# Side-chain substitutions in a minibinder against a GIY-YIG domain protein

A phenylalanine set in a mostly hydrophobic strand was the most distinctive residue of the site studied here, on a GIY-YIG domain-containing protein from Petrotogaceae. Nearby helices added a mixture of nonpolar and charged side chains. All structures and all shifts in binding described below came from computation, and none was checked by experiment.

Target sequence: MNTGSYILLIKVKDDFEIDIRHRKVLIKEGLYAYIGSAMKNLHQRVGRHLTFKEKQNKQHWHIDKILEKEESQIIFVSMVPSLNRLEERISKKFSLSFDYIENFGSTDLRVKSNFYIIDDIDAFFQIIKTIVVKAQF

Starting binder sequence: SMNKENPPLIFFLKKILREDGDSSEKDYYEHLKEVLERVSKIETKEDLVAFFDEQEKLIKELV

Predicted complex (target, then binder):
């Protein structure tokens, strides 16, 4: 199946600023999770994120502003194949444990962000494990 | 039972991250194919959890 949702774990090696929605946002050194969906070409969408610097694609998503930075690096990806968008449900789980970068991501979602600050890597993996196990069992 | 048609895709990018400066599209799809093959052989909850625990250990070395 080439549809569903995905989670990127991103390591930011040093502080930088980005412009989103006409405001400057400081991204501090640390770990972050980005949550997205692709209801078409899921594998290609994730591949676009992972190869963004090499291909120097034209920016389309807020996450592209993060991924273009040399300070940022994707270190882990989880895909959750589904016929439905799961990013709102996944984001709600993350929001119970992590702070976030406000108004990051699509305006279509009923959540405040798709971009979470991961200050507890054990909690991150516990959430991912719960989501994936529940989807299969 | 595990859903064989729609398995979750979980993979670690350590191989790509350790190569000097190049995350190529070819390297991504080769890795994806390897992970899909590994995940397709998982038949129990315990084996899926073990696969995740392995990935978690590898990533914690990077953080």

The 63-residue binder placed its second helix against that phenylalanine, Phe76, and the target surface from Ile121 to Phe137. Its first helix met the target between His43 and Lys55. Each mutant was made from the best design so far and compared with it, and substitutions were carried forward only when the prediction improved.

## D53E

The D53E substitution left computed binding essentially unchanged. Asp53, in the binder's second helix, formed a salt bridge with target Lys129, and glutamate preserved it. The flexible lysine could presumably meet an acid of either length.

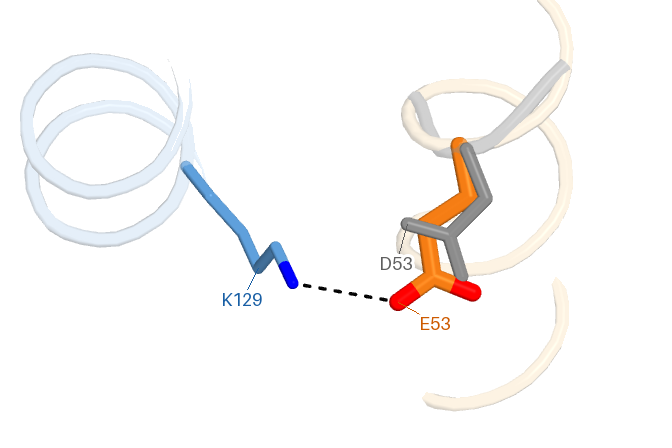
D53E beside target Lys129, with the old side chain in gray, the new one in orange and the target in blue. These views use one predicted model apiece and draw its polar contacts as dashes; the discussion ignores those that don't recur across predictions.

## F11W and Y28D

Combining F11W with Y28D gave a far poorer predicted binder. Tyr28, in the first helix, had rested against target His43, Val46, Gly47 and Leu50 and hydrogen-bonded to the His43 backbone. Aspartate kept no lasting contact, the binder shifted, and its Glu25 lost a salt bridge to target Lys55. Position 11, on the binder's strand, only grazed the target with either side chain. Losing the tyrosine seemed the likelier cause, although the two substitutions were not separated.

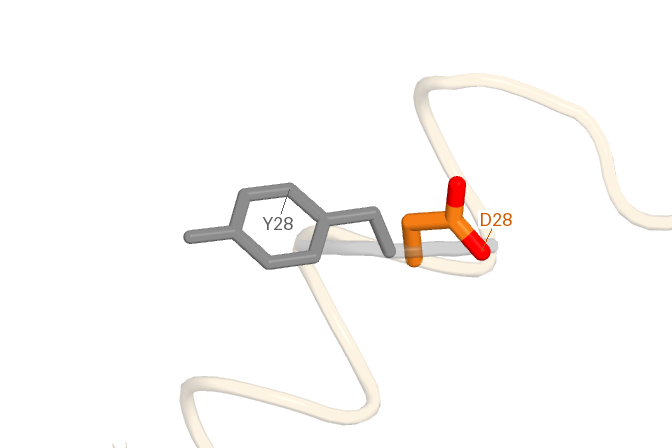
Y28D, with the old binder superimposed on the new pose and no target residue near enough to draw.

## I59S

With I59S, the design was far less likely to bind, by the model. Ile59, in the second helix, had sat against target Ile75, Phe76 and Phe125. The mutant could not be placed reliably, so its contacts were unknown. A hydroxyl would plausibly be costly to bury among these nonpolar side chains.

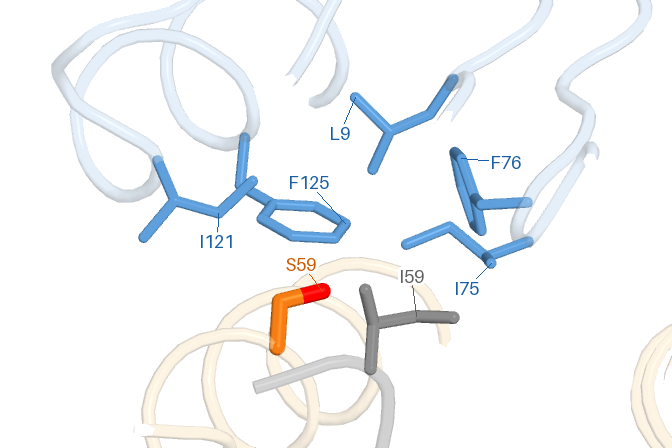
I59S superimposed on the earlier pose, with target Leu9, Ile75, Phe76, Ile121 and Phe125.

## S1Q

The S1Q mutant was about as likely to bind, by the model, as the best design so far. Serine at the binder's amino terminus brushed target Phe137, and glutamine brushed Gln136 as well, but neither made a substantial contact.

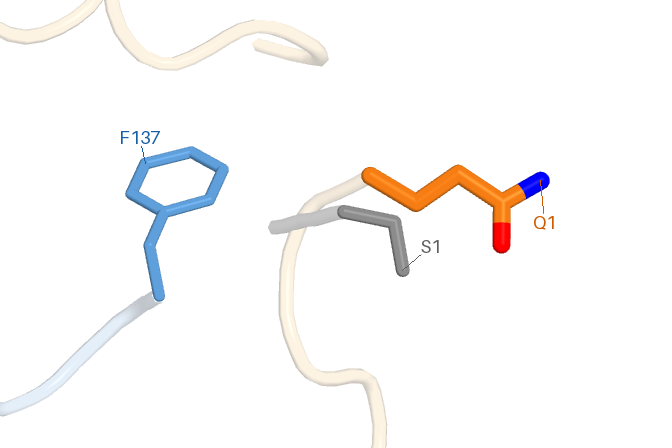
S1Q near target Phe137.

## D22R and S23V

When D22R and S23V were introduced together, computed binding went up, and both were carried forward. Asp22, in a binder loop, had lain near the like charge of target Glu54. Arginine instead leaned on target Lys53 and formed a salt bridge with Glu70. Binder Arg18 also paired with target Glu54, and binder Leu13 settled against Ile75 and Phe76. Position 23 remained at the fringe of the interface, so the charge reversal was the more plausible explanation, though it was not tested alone.

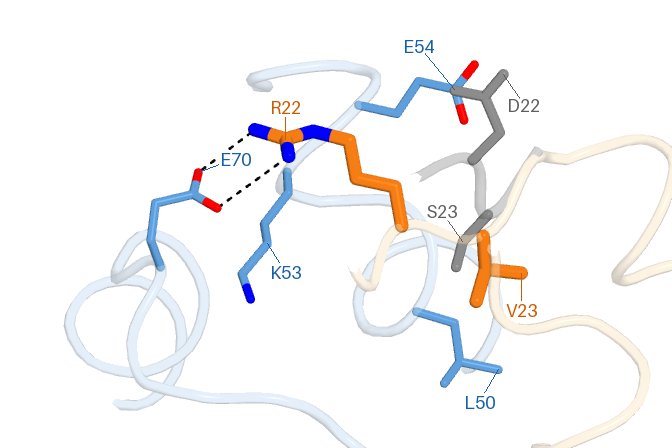
D22R and S23V with target Leu50, Lys53, Glu54 and Glu70.

## L13M

Computed binding held steady after L13M. Leu13, just past the binder's strand, contacted target Leu50, Ile74, Ile75 and Phe76, whereas methionine reached only Leu50 and Ile75. Gains elsewhere, including a hydrogen bond from the backbone of binder Gly21 to target Gln73, may have offset the loss.

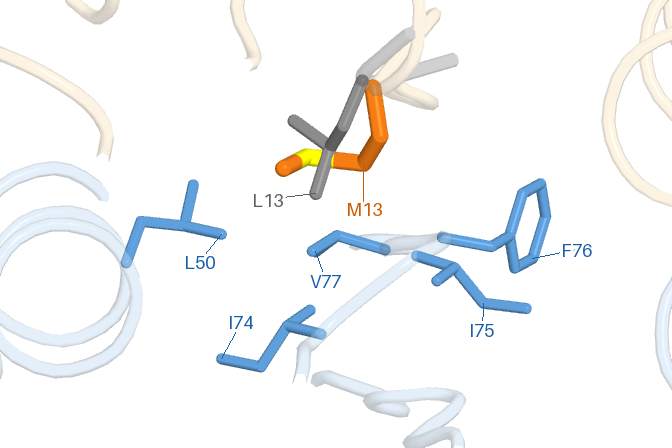
L13M with target Leu50, Ile74, Ile75, Phe76 and Val77.

## K45R

K45R produced neither a better nor a poorer predicted binder. Both side chains lay against target Val133 and Phe137 from the second helix. The contact probably relied on the hydrocarbon stem that lysine and arginine share.

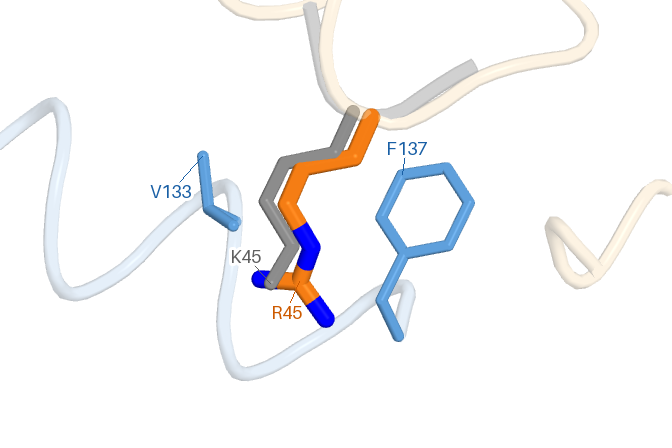
K45R with target Val133 and Phe137.

## F11L

The F11L substitution made little difference to computed binding. By this stage binder Phe11 shared a backbone hydrogen bond with target Val77 and rested on Val77 and Met79. Leucine did the same, suggesting that a nonpolar side chain sufficed without an aromatic ring.

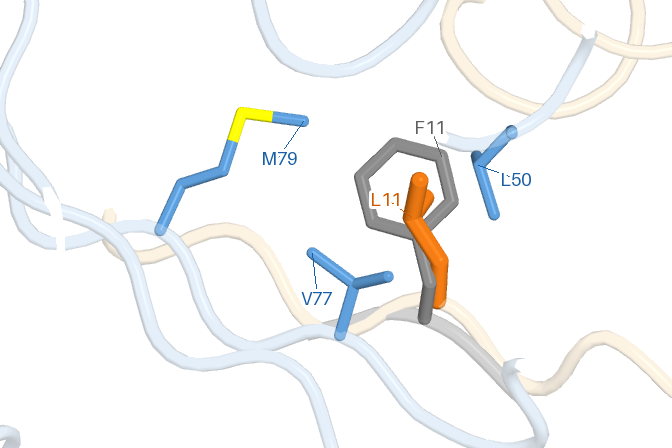
F11L with target Leu50, Val77 and Met79.

## F12S

F12S yielded a better predicted binder, which became the best design so far. Phe12, on the binder's strand, had no persistent target contact, and serine only skimmed target Ile75 and Phe76. Its neighbours changed more: Leu13 gained a backbone hydrogen bond with target Ile75 while leaving Phe76, and Ile10 met target Ser78. Removing the bulky ring may have let the two strands pair more fully.

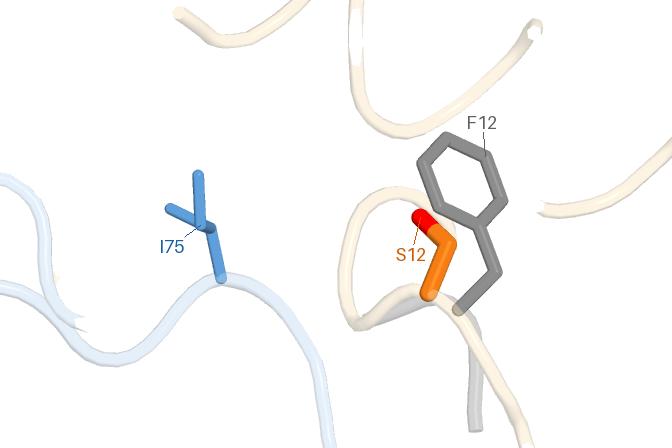
F12S beside target Ile75.

## L9F and R22N

The mutant carrying L9F and R22N was less likely to bind, by the model. At strand position 9, phenylalanine retained leucine's backbone hydrogen bond and packing with target Met79. Asn22, however, lost the salt bridge to target Glu70 and scarcely reached Lys53, while binder Phe52 drew away from target Phe125 and Ile128. The result was consistent with a useful positive charge at position 22, without excluding a cost from L9F.

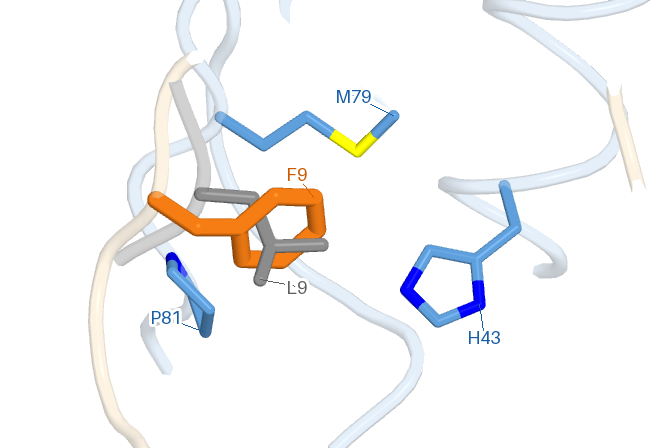
L9F with target His43, Met79 and Pro81.

## I10S

Computed binding went up with I10S, and the substitution was retained. Ile10, on the binder's strand, had contacted target Phe76 and Ser78. Serine kept both contacts and added a hydrogen bond to Ser78, while binder Glu56 regained a salt bridge with target Lys129. A small polar side chain apparently suited the facing hydroxyl better than a branched hydrocarbon did.

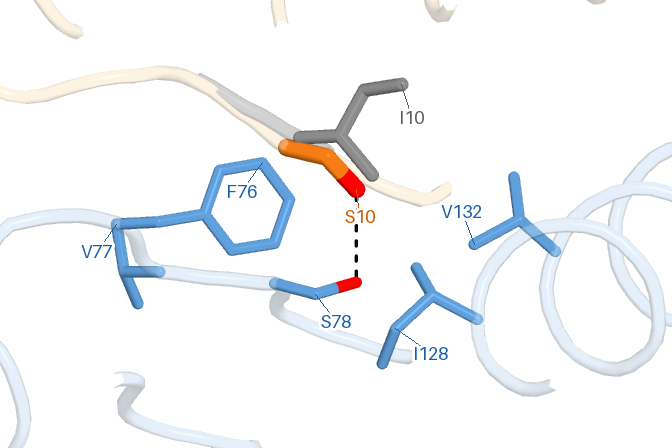
I10S with target Phe76, Val77, Ser78, Ile128 and Val132.

## L36Q

After L36Q, the design was about equally likely to bind, by the model. Leu36, in the first helix, had no stable contact with the target, and glutamine only grazed target His43. The position seemed too peripheral for this exchange to matter.

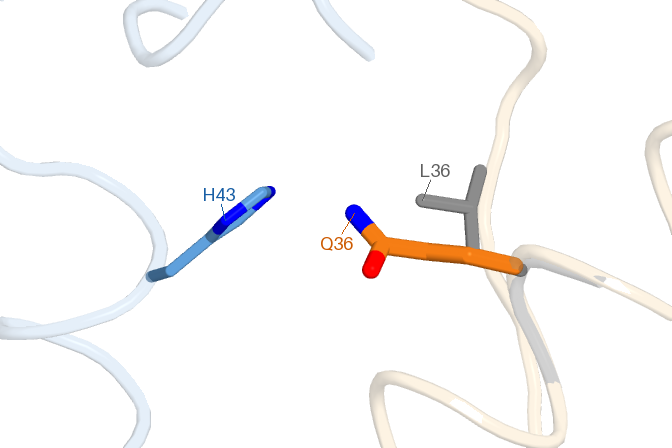
L36Q near target His43.

## N6K and G21Q

N6K and G21Q together sent computed binding sharply down. Binder Asn6 had contacted target Met1 and Pro81 and hydrogen-bonded to the Met1 backbone, while Gly21 lightly touched target Gln73. Neither new loop residue held a contact, and the binder adopted a different pose. Lysine may have fitted poorly, or the loop may have needed glycine's backbone freedom, but the pair could not distinguish these causes.

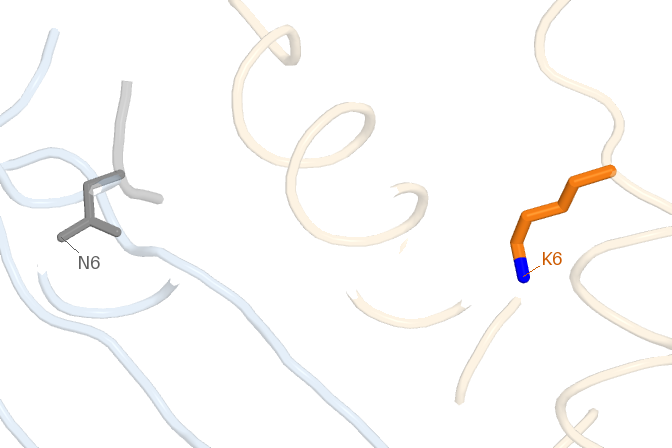
N6K, with the old binder superimposed on the new pose and no target residue near enough to draw.

## K45R and E56R

Pairing K45R with E56R left computed binding about where it was. Arg45 again preserved the contacts with target Val133 and Phe137. Further along the second helix, Arg56 stayed against target Phe125 but exchanged glutamate's salt bridge to Lys129 for one to Asp122. Binder Lys60 lost its own bridge to Asp122, so the charges appeared to change partners without net benefit.

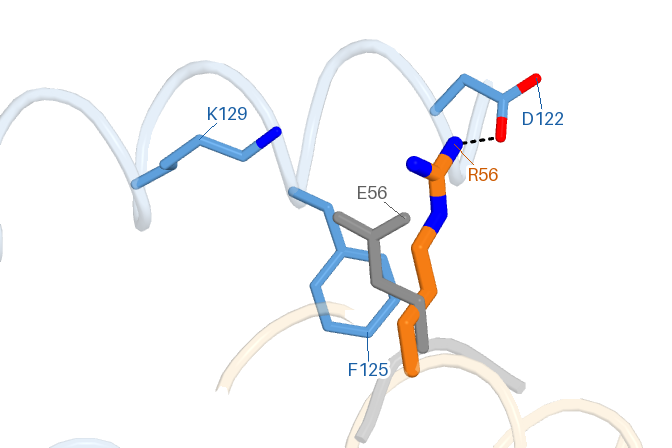
E56R with target Asp122, Phe125 and Lys129.

## F11H and R22E

The F11H and R22E mutant was a much poorer predicted binder. Position 11 lost its backbone pairing with target Val77 and its packing against Val77 and Met79, position 22 lost target Lys53 and Glu70, and the binder sat differently. Histidine is more polar than the phenylalanine or leucine accepted earlier, and glutamate would face the acidic Glu54 and Glu70 of the target. Either substitution, or both, could have been responsible.

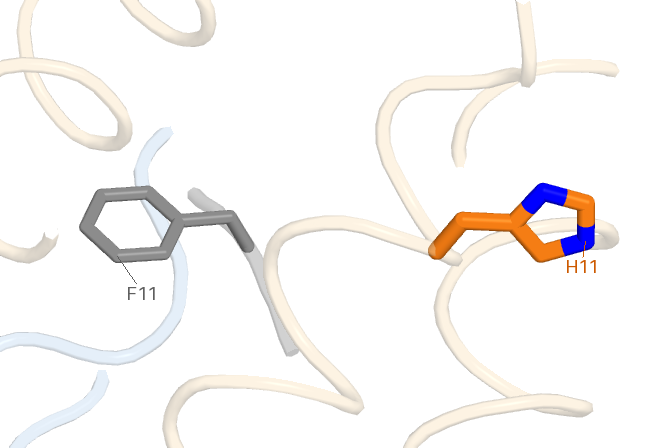
F11H, with the old binder superimposed on the new pose and no target residue near enough to draw.

## P8Y and V63Q

With P8Y and V63Q, computed binding went down. Just before the binder's strand, Tyr8 kept proline's contacts with target Pro81, Val132, Ala135 and Gln136 and added Val80. At the carboxyl terminus, Gln63 touched target Leu31 as valine had. The contacts did not explain the decline.

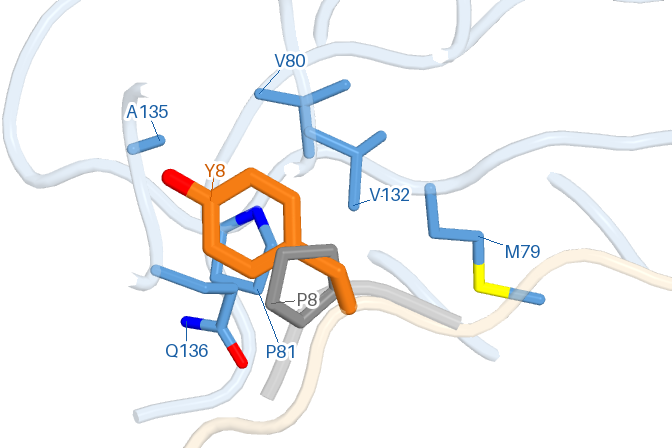
P8Y with target Met79, Val80, Pro81, Val132, Ala135 and Gln136.

## I59A

I59A made the design more likely to bind, by the model, and was kept. Alanine gave up target Ile75 but still met Phe76 and Phe125. In the same helix, Phe52 moved off target Val132 and gained both of those rings, and Val49 reached target Lys129. The smaller residue may have allowed the helix to seat more snugly. Because the similarly small serine had fared far worse, nonpolar character or helix preference probably mattered more than bulk, although serine was tried in an earlier design.

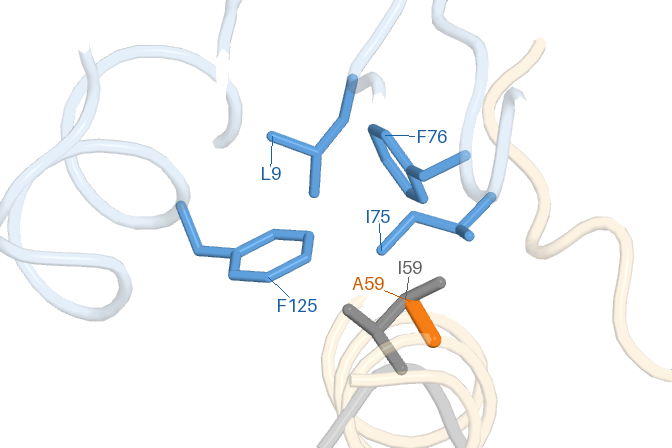
I59A with target Leu9, Ile75, Phe76 and Phe125.

## I10S, F12S, D22R, S23V and I59A combined

The best design overall carried these five substitutions. It was a far better predicted binder than the starting sequence, and its interface was modelled with confidence.

Final binder sequence: SMNKENPPLSFSLKKILREDGRVSEKDYYEHLKEVLERVSKIETKEDLVAFFDEQEKLAKELV

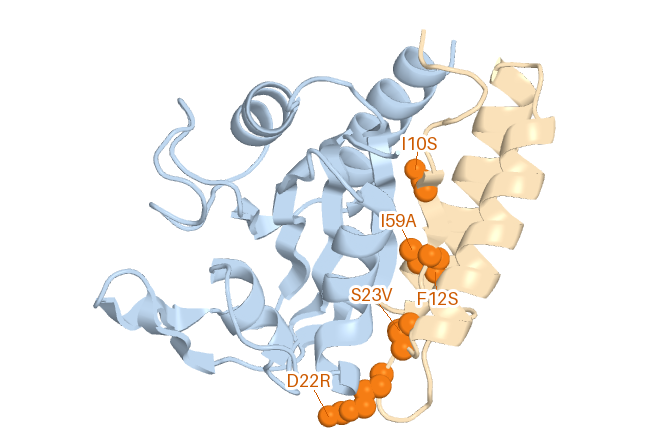
The final complex, with the target in pale blue, the binder in pale orange and the side chains that differ from the start as orange spheres.

The predictions favored a binder whose residues 9 to 13 paired, backbone to backbone, with target Met79, Val77 and Ile75. Along this stretch they preferred serine at position 10, hydrogen-bonded to target Ser78, and serine over phenylalanine at 12, with nonpolar side chains at 11 and 13. In the following loop, the preferred designs had arginine at 22, near target Glu54 and Glu70, accompanied by valine at 23.

The helices supplied much of the remaining modelled interface. Binder Tyr28 covered the target between His43 and Leu50, binder Leu48 met Val132, Val133 and Phe137, and binder Phe52 joined a small nonpolar residue at 59 against Phe76 and Phe125. Binder Asp53 and Lys60 complemented the charges of target Lys129 and Asp122. The predictions argued most directly against serine at 59. On the less certain evidence of paired substitutions, they also favored keeping Asn6, Pro8, Gly21, Tyr28 and Val63, and avoiding a polar residue at 11 or the loss of positive charge at 22.